# Designing a nanobody against a glutathione S-transferase family protein

The target is a glutathione S-transferase family protein from Spartinivicinus: MELLYSDASPFARAVRIVIRQLQLNNVKETVSHPFNNEPILLHANPLGKVPCLIIDDQQALMDSEVICDYLDQHWGKGQLYQSIKHTWPLHRYFTLTKGVLELAVAFQQEKLRKEQHCQSGFWLERMQQGVQRSLNELAQTLKLLPDTQTIAHVFLGCCCDYLSFRHAELQWQQSFPALAKWFDSQCCGEEWLATKPGVH

The starting nanobody, numbered sequentially along its chain: QVQLQESGGGLVQAGGSLRLSCKASGIIFRRYGMTWYRQAPGKERELVALITTGGDTFTVDSVKGRFTISRDNVQNTVYLEMNNLKPEDTAVYYCNALDADSAENYWGQGTQVTVSS

Predicted starting complex, target first:
Amino acid sequence: MELLYSDASPFARAVRIVIRQLQLNNVKETVSHPFNNEPILLHANPLGKVPCLIIDDQQALMDSEVICDYLDQHWGKGQLYQSIKHTWPLHRYFTLTKGVLELAVAFQQEKLRKEQHCQSGFWLERMQQGVQRSLNELAQTLKLLPDTQTIAHVFLGCCCDYLSFRHAELQWQQSFPALAKWFDSQCCGEEWLATKPGVH
Amino acid sequence: QVQLQESGGGLVQAGGSLRLSCKASGIIFRRYGMTWYRQAPGKERELVALITTGGDTFTVDSVKGRFTISRDNVQNTVYLEMNNLKPEDTAVYYCNALDADSAENYWGQGTQVTVSS
Repeated sequence: MELLYSDASPFARAVRIVIRQLQLNNVKETVSHPFNNEPILLHANPLGKVPCLIIDDQQALMDSEVICDYLDQHWGKGQLYQSIKHTWPLHRYFTLTKGVLELAVAFQQEKLRKEQHCQSGFWLERMQQGVQRSLNELAQTLKLLPDTQTIAHVFLGCCCDYLSFRHAELQWQQSFPALAKWFDSQCCGEEWLATKPGVH
Repeated sequence: QVQLQESGGGLVQAGGSLRLSCKASGIIFRRYGMTWYRQAPGKERELVALITTGGDTFTVDSVKGRFTISRDNVQNTVYLEMNNLKPEDTAVYYCNALDADSAENYWGQGTQVTVSS
């Protein structure tokens, strides 16, 4: 199988962490920057977005949530998704975590529109404050996460690192010290170090 | 030099009221979203309320209906009206100013609120 990803994509990072946590050796990771409109990416995913998992010549999966669930079902015995699917408070927590990450990416994209003179002050503030409100809820209800690893842990760690990477001005660690302590203790393994966000 | 100065904290009986103020200097205040945070002894810091540059507000459920955030762009001041105070509201309250466009983020030094039973 082949995963198309970018080093700056936190959603692609979530897949790359799952690959390492499941100790998979049957997935080739190939850099594909979505704005390059490469034929391999556009044929595998008509949305032109990473991550995209190419299973074979006829099958590809998107988005990160679907890809992670597929890998978990086939090689993880459902261990990452099982508690999410059976516990509504934890399912909501995961949905909010993914939603915060989506909002943080949209916020970065709006920041980049400044160079094209089409940036909206309304959308910037709306996205920034949405991240603040939602991150506060995740931090205040952090104890909903079980001790055993779930997909929510993976996405929350990706979210925290993405905020440090693209939105350092939010100073999320100062705003939410408990979340920062959780991140430092839980997101320090080899799979986190090998997948740190960057621009190449 | 940028400065956020909180005031209006103190000791109050349960059921009482306080008004916190945060006066800003050295910034173009109307461009900043304003947020109140609090941190109780032995507890984690939490967002309490925020107000947009346009005056739209949000308050967390634990203080909804009791606390009101407002701003005065002429006086460069954000307020937190705190009513029906409870002992669990005891904390240091921090003012934060954040401009999404310029990526500038400023914090006040905090003001103590103590609610006795």

All structures and mutation effects described here come from computation, and none has been measured in an experiment.

## The binding loops and target residues 114 to 132

The first design changes the nanobody's threonine 52 to tyrosine, and by the model it is far less likely to bind than the start. Thr52, in CDR2, rests against Glu125 on a target helix. With tyrosine, no reliable complex is predicted, possibly because the ring needs more room than this spot offers.

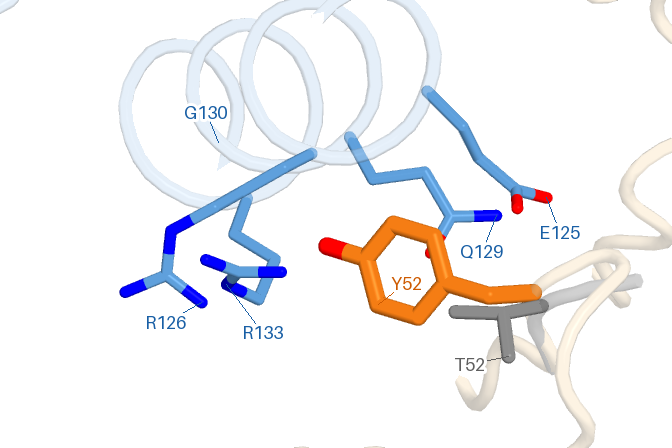
Threonine 52 to tyrosine, overlaid on the earlier pose, with the old side chain gray, the new one orange and target residues, including Glu125 and Gln129, blue. These views use one predicted model apiece and draw its polar contacts as dashes; the text goes by what most predictions agree on, which may be fewer bonds.

Changing the starting design's aspartate 101 to glutamine makes binding more likely, according to the model. In CDR3, Asp101 forms a salt bridge with target Lys114, whereas Gln101 lies against target Leu124. An exposed salt bridge can be worth little in water, and a longer, neutral side chain may suit the leucine better. This becomes the best design so far.

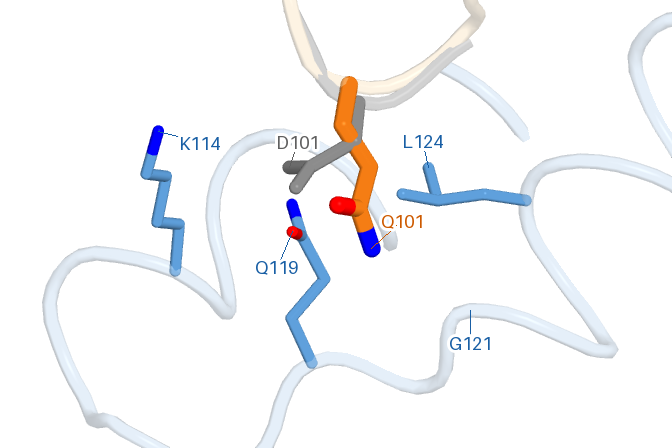
Aspartate 101 to glutamine, with target Lys114 and Leu124.

The next design adds arginine 31 to threonine in CDR1, and the model rates it more likely to bind. Neither side chain holds a steady contact with the target. Elsewhere, nanobody Glu44 gains a contact with target Pro177, while nanobody Leu98 loses one with target Glu169. These small shifts do not clearly explain the gain. Thr31 is carried forward with Gln101.

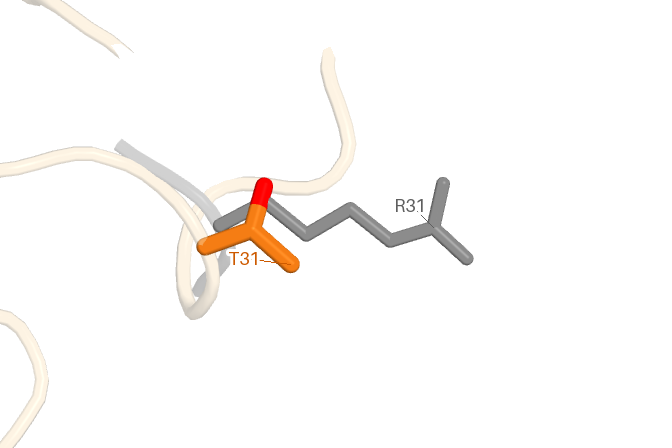
Arginine 31 to threonine, with no target residue near enough to draw.

Three mutations then come together: glycine 33 to proline in CDR1, and asparagine 96 to glutamine and leucine 98 to glycine in CDR3. Predicted binding becomes far less likely. Beforehand, Gly33 grazes target Glu125 and Gln129, Asn96 grazes target Gln132, and Leu98 sits against target Gln128. Afterward, the model cannot place the nanobody with confidence. Proline restricts a backbone and glycine removes a packing surface, but no single mutation can be blamed.

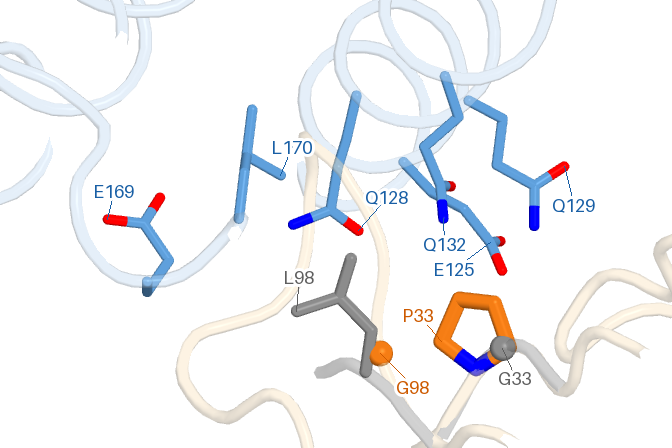
Leucine 98 to glycine and glycine 33 to proline, overlaid on the earlier pose near target Glu125, Gln128 and Gln129.

On its own, leucine 98 to arginine leaves the nanobody far less likely to bind in the model. The leucine's contact with target Gln128 has no trustworthy counterpart, since the whole complex becomes uncertain. Partly burying a charge here is probably costly, even with target Glu169 nearby.

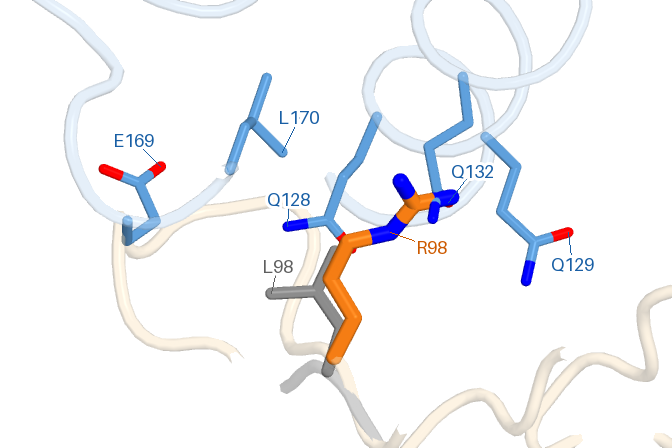
Leucine 98 to arginine, overlaid on the earlier pose near target Gln128, Gln132 and Glu169.

Back in CDR2, threonine 52 to aspartate gives a design that the model finds far less likely to bind. No dependable pose emerges. Because Thr52 touches target Glu125, an aspartate would bring two negative charges together, making repulsion a plausible cause.

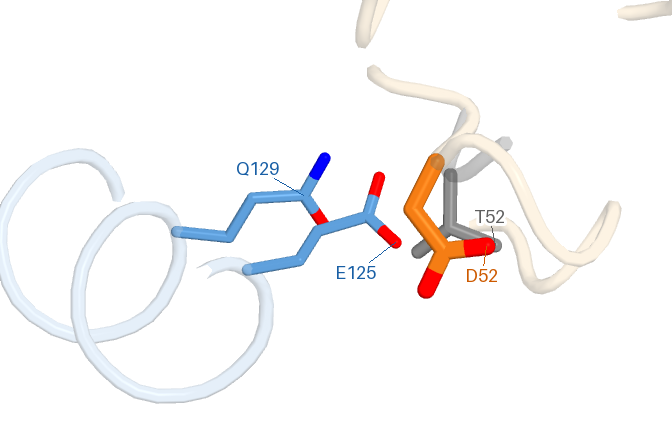
Threonine 52 to aspartate, overlaid on the earlier pose beside target Glu125 and Gln129.

Another design combines threonine 52 to glutamine with two CDR3 mutations, alanine 100 to threonine and asparagine 105 to histidine. Its modelled chance of binding falls sharply. In the best design so far, Thr52 meets target Glu125, Ala100 fits against target Leu124 and Gln128, and Asn105 hydrogen-bonds to the target backbone at Glu169 and Leu170. Each replacement is larger, so crowding is possible, but there is no credible complex to inspect and the effects cannot be separated.

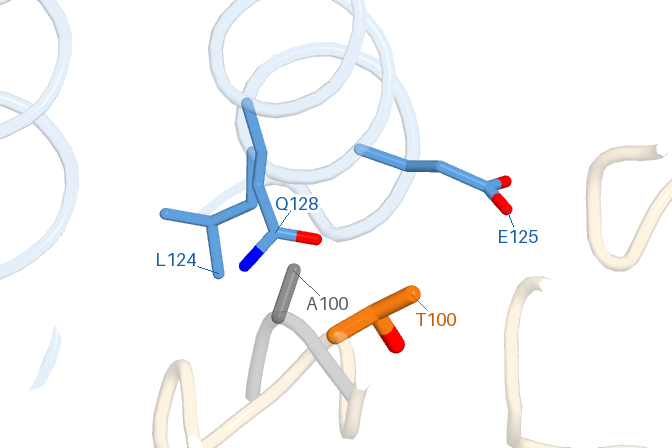
Alanine 100 to threonine, overlaid on the earlier pose near target Leu124 and Gln128.

## CDR2 along the helix from Gly121 to Arg133

Still building on Thr31 and Gln101, the next design changes tyrosine 32 to phenylalanine in CDR1, along with threonine 52 to serine and threonine 53 to arginine in CDR2. By the model, it is more likely to bind.

Tyr32 has no steady target contact, while Phe32 just reaches target Glu125. Ser52 touches that glutamate more lightly than threonine does and also brushes target Gln129. Arg53 gives up the threonine's side-chain hydrogen bond to Glu125, keeps the packing and the hydrogen bond from its own backbone, and extends to target Gly121. A positive charge near the glutamate may help, although the credit belongs to the three mutations as a group. All three join the best design so far.

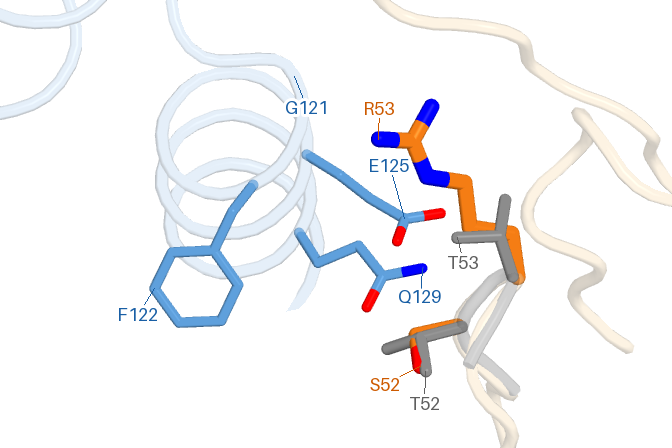
Threonine 53 to arginine and threonine 52 to serine, with target Gly121, Glu125 and Gln129.

Mutating the new arginine 53 to isoleucine makes predicted binding far less likely. Arginine lies along target Gly121 and Glu125, but with isoleucine the model finds no convincing arrangement. A wholly nonpolar side chain is probably a poorer neighbor for the glutamate than either arginine or threonine.

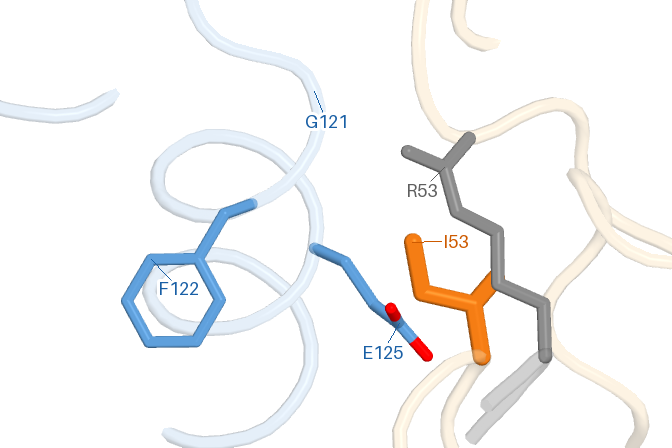
Arginine 53 to isoleucine, with target Gly121, Phe122 and Glu125.

With leucine 50 to arginine, also in CDR2, the model considers the nanobody far less likely to bind. Leu50 rests on target Gln129 and Arg133, whereas Arg50 hydrogen-bonds to target Gln129 and Gln132. Across the interface, framework Glu44 loses its contacts with target Ala139 and Phe176 and its hydrogen bond to the backbone of target Ala178. The new bonds apparently do not repay these losses, and a positive charge beside Arg133 may add to the cost.

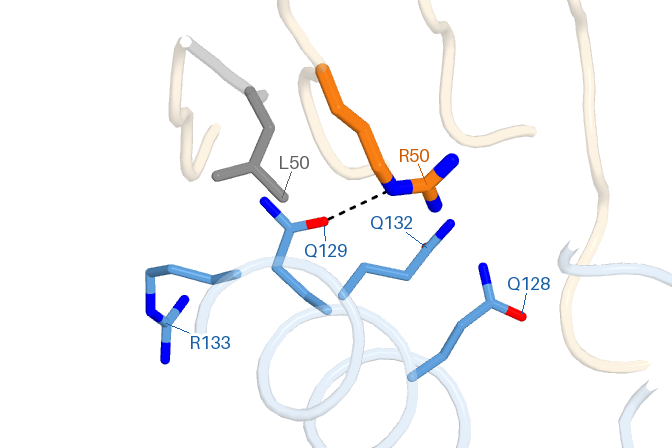
Leucine 50 to arginine, with target Gln129, Gln132 and Arg133.

Glycine 54 to aspartate and phenylalanine 58 to arginine in CDR2 are next combined with alanine 103 to leucine in CDR3. This design is much less likely to bind, in the model's estimate. The original residues respectively graze target Glu125, lie on target Arg133 and touch target Glu169, and the variant has no reliable pose. Both CDR2 mutations would put like charges together, though neither is tested alone.

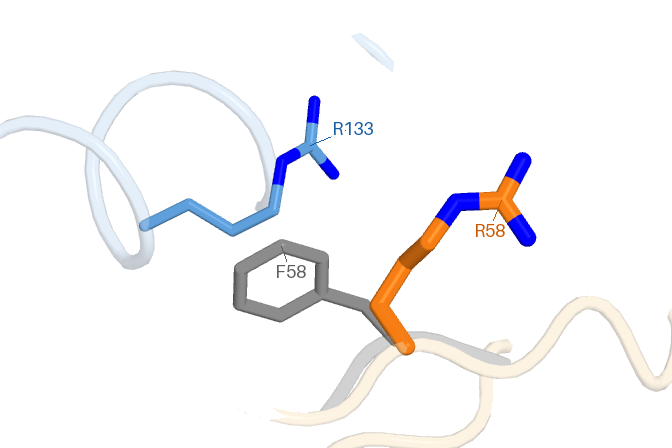
Phenylalanine 58 to arginine, overlaid on the earlier pose beside target Arg133.

## CDR3 between Gln128 and Gln171

Changing the nanobody's aspartate 99 to leucine greatly lowers the predicted likelihood of binding. Asp99 only skims target Gln128, and Leu99 has no steady target contact. Yet the pose shifts, and framework Glu44 loses contacts with target Ala139 and Phe176 and its hydrogen bond to the Ala178 backbone. The aspartate may support the loop's shape, a role that target contacts would not reveal.

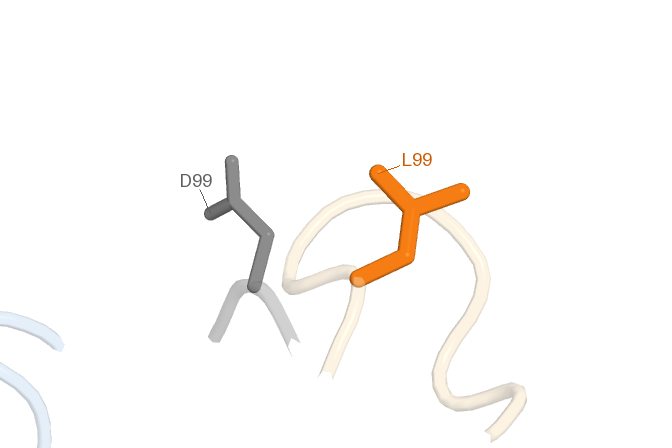
Aspartate 99 to leucine, with the earlier nanobody overlaid on the new pose and no target residue near enough to draw.

Further along CDR3, asparagine 105 to tyrosine makes the design less likely to bind, by the model. The asparagine hydrogen-bonds to the backbone of target Glu169 and Leu170. Tyrosine leans on target Glu169 and Gln171 but makes neither bond. Although nanobody Gly33 gains a backbone hydrogen bond to target Glu125, the small amide seems the better match for this stretch of exposed backbone.

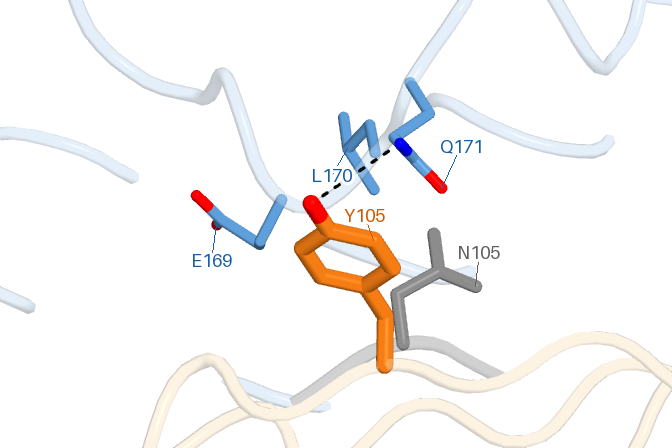
Asparagine 105 to tyrosine, with target Glu169, Leu170 and Gln171.

After leucine 98 to methionine, the model judges binding about as likely as before. Met98 keeps the contact with target Gln128 and also reaches target Gln132 and Leu170. Nanobody Gly33 and Thr35 gain hydrogen bonds to the target, while Asn105 loses its packing against target Gln171. A flexible hydrophobic side chain appears to be tolerated, but the extra contacts bring no clear benefit, so Leu98 stays.

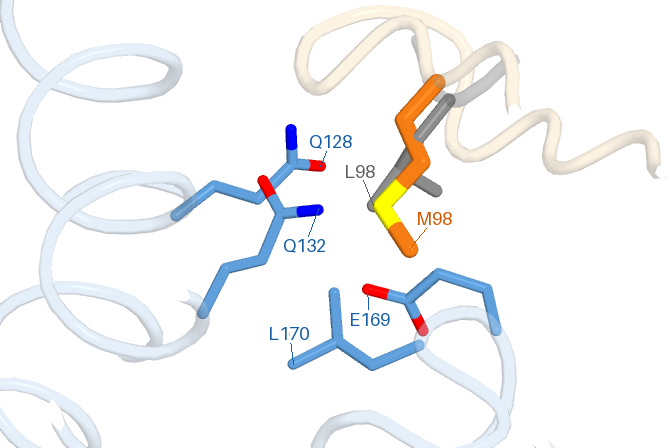
Leucine 98 to methionine, with target Gln128, Gln132 and Leu170.

## The loops around Glu125, Gln128 and Arg133

The next design carries serine 52 to aspartate, phenylalanine 58 to leucine and leucine 98 to phenylalanine. It is far less likely to bind than the best design so far, according to the model. The original side chains face target Glu125, Arg133 and Gln128, respectively, and the variant cannot be placed reliably. Aspartate at 52 is a suspect given its earlier result alone, but removing one ring and adding another could also matter.

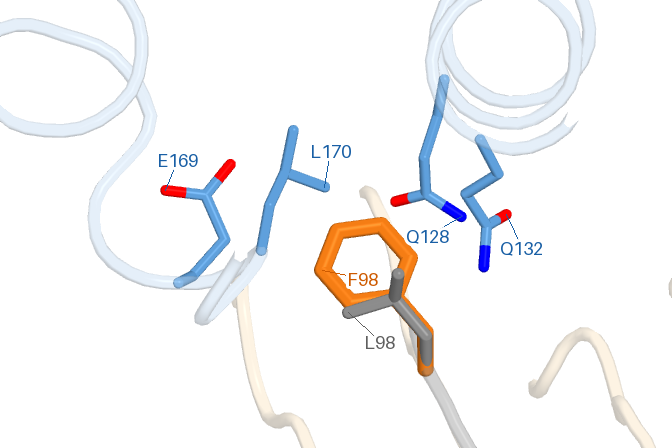
Leucine 98 to phenylalanine, overlaid on the earlier pose near target Gln128, Gln132 and Leu170.

In CDR2, arginine 53 to glutamine makes binding much less likely in the model. Gln53 keeps the backbone hydrogen bond to target Glu125 and adds one from its side chain, but lacks the charge and the contact with target Gly121. Framework Glu44 also loses its hold on target Ala139, Phe176 and the Leu179 backbone. Arginine's charge or reach may therefore count for more than an extra hydrogen bond.

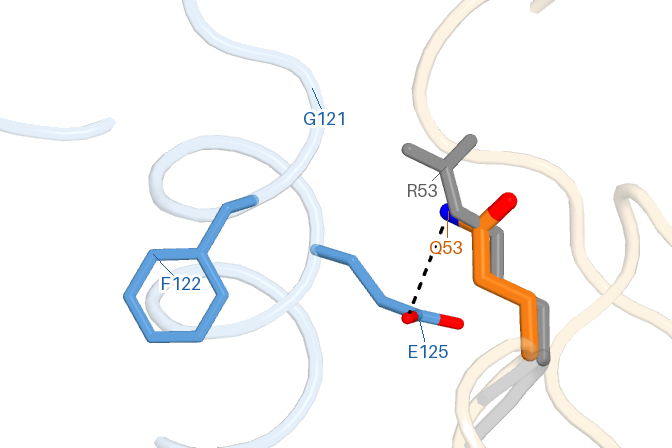
Arginine 53 to glutamine, with target Gly121, Phe122 and Glu125.

Aspartate 99 to alanine, in CDR3, yields a design predicted to be less likely to bind. Both residues make only glancing contact with target Gln128. Nanobody Thr35, Arg45 and Arg53 gain contacts, but Glu44 loses those with target Ala139, Phe176 and the Leu179 backbone. As with leucine at 99, the effect seems indirect, perhaps through the way the nanobody is seated.

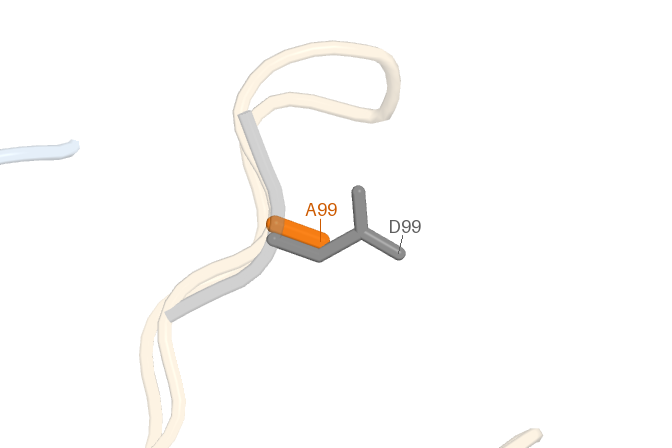
Aspartate 99 to alanine, with no target residue near enough to draw.

A design spanning all three loops changes threonine 35 to valine, phenylalanine 58 to asparagine and aspartate 99 to tyrosine. The model rates it far less likely to bind. Thr35 and Asp99 lightly touch target Gln132 and Gln128, respectively, and Phe58 lies on target Arg133, while the variant gives no dependable complex. Losing Asp99 may contribute, as its single mutations suggest, but the share of each mutation is unknown.

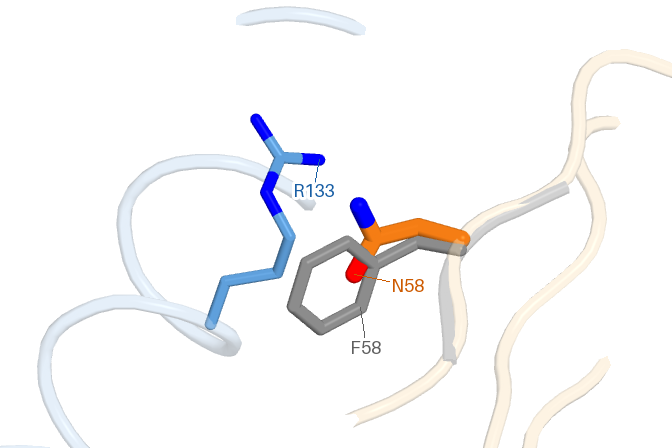
Phenylalanine 58 to asparagine, with target Arg133.

## The whole interface

The best design overall carries arginine 31 to threonine, tyrosine 32 to phenylalanine, threonine 52 to serine, threonine 53 to arginine and aspartate 101 to glutamine. By the model, it is far more likely to bind than the start, and its interface is predicted with confidence.

Its sequence: QVQLQESGGGLVQAGGSLRLSCKASGIIFRTFGMTWYRQAPGKERELVALISRGGDTFTVDSVKGRFTISRDNVQNTVYLEMNNLKPEDTAVYYCNALDAQSAENYWGQGTQVTVSS

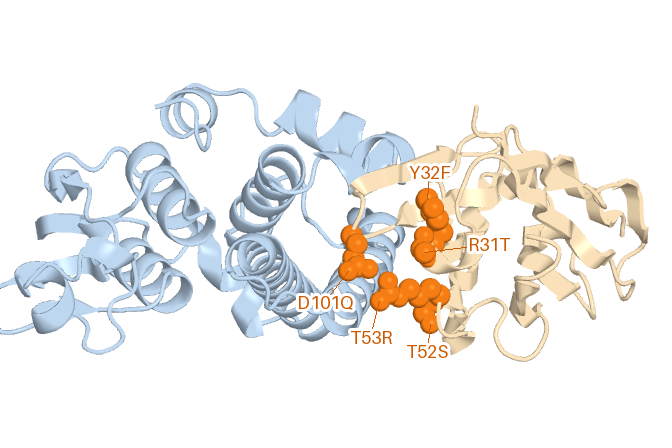
The final complex, with the target pale blue, the nanobody pale orange and the side chains that differ from the start as orange spheres.

Around target Glu125, the predictions favor a small, neutral side chain at nanobody position 52 and arginine at 53, a pair introduced together with Phe32. They disfavor tyrosine or aspartate at 52 and isoleucine or glutamine at 53. Against target Gln129 and Arg133, they favor leucine over arginine at 50. Phe58 is also worth keeping, though it is only ever replaced alongside other mutations.

In CDR3, the predictions favor leucine or methionine over arginine at 98, glutamine over aspartate at 101, and asparagine at 105 to hydrogen-bond with the target backbone. They also favor Asp99, despite its slight contact. The small Ala100 and Ala103 complete this patch, but neither is tested alone.

The framework carries the rest of the modelled interface. Nanobody Tyr37, Glu44, Arg45, Glu46, Leu47 and Trp107 meet target residues from Gln132 to Gln140 and from Gln171 to Leu179. None is mutated, but Glu44 loses contacts in several designs that are predicted to be less likely to bind. The predictions thus favor loop mutations that leave this framework patch seated, over those that gain a local hydrogen bond while loosening it.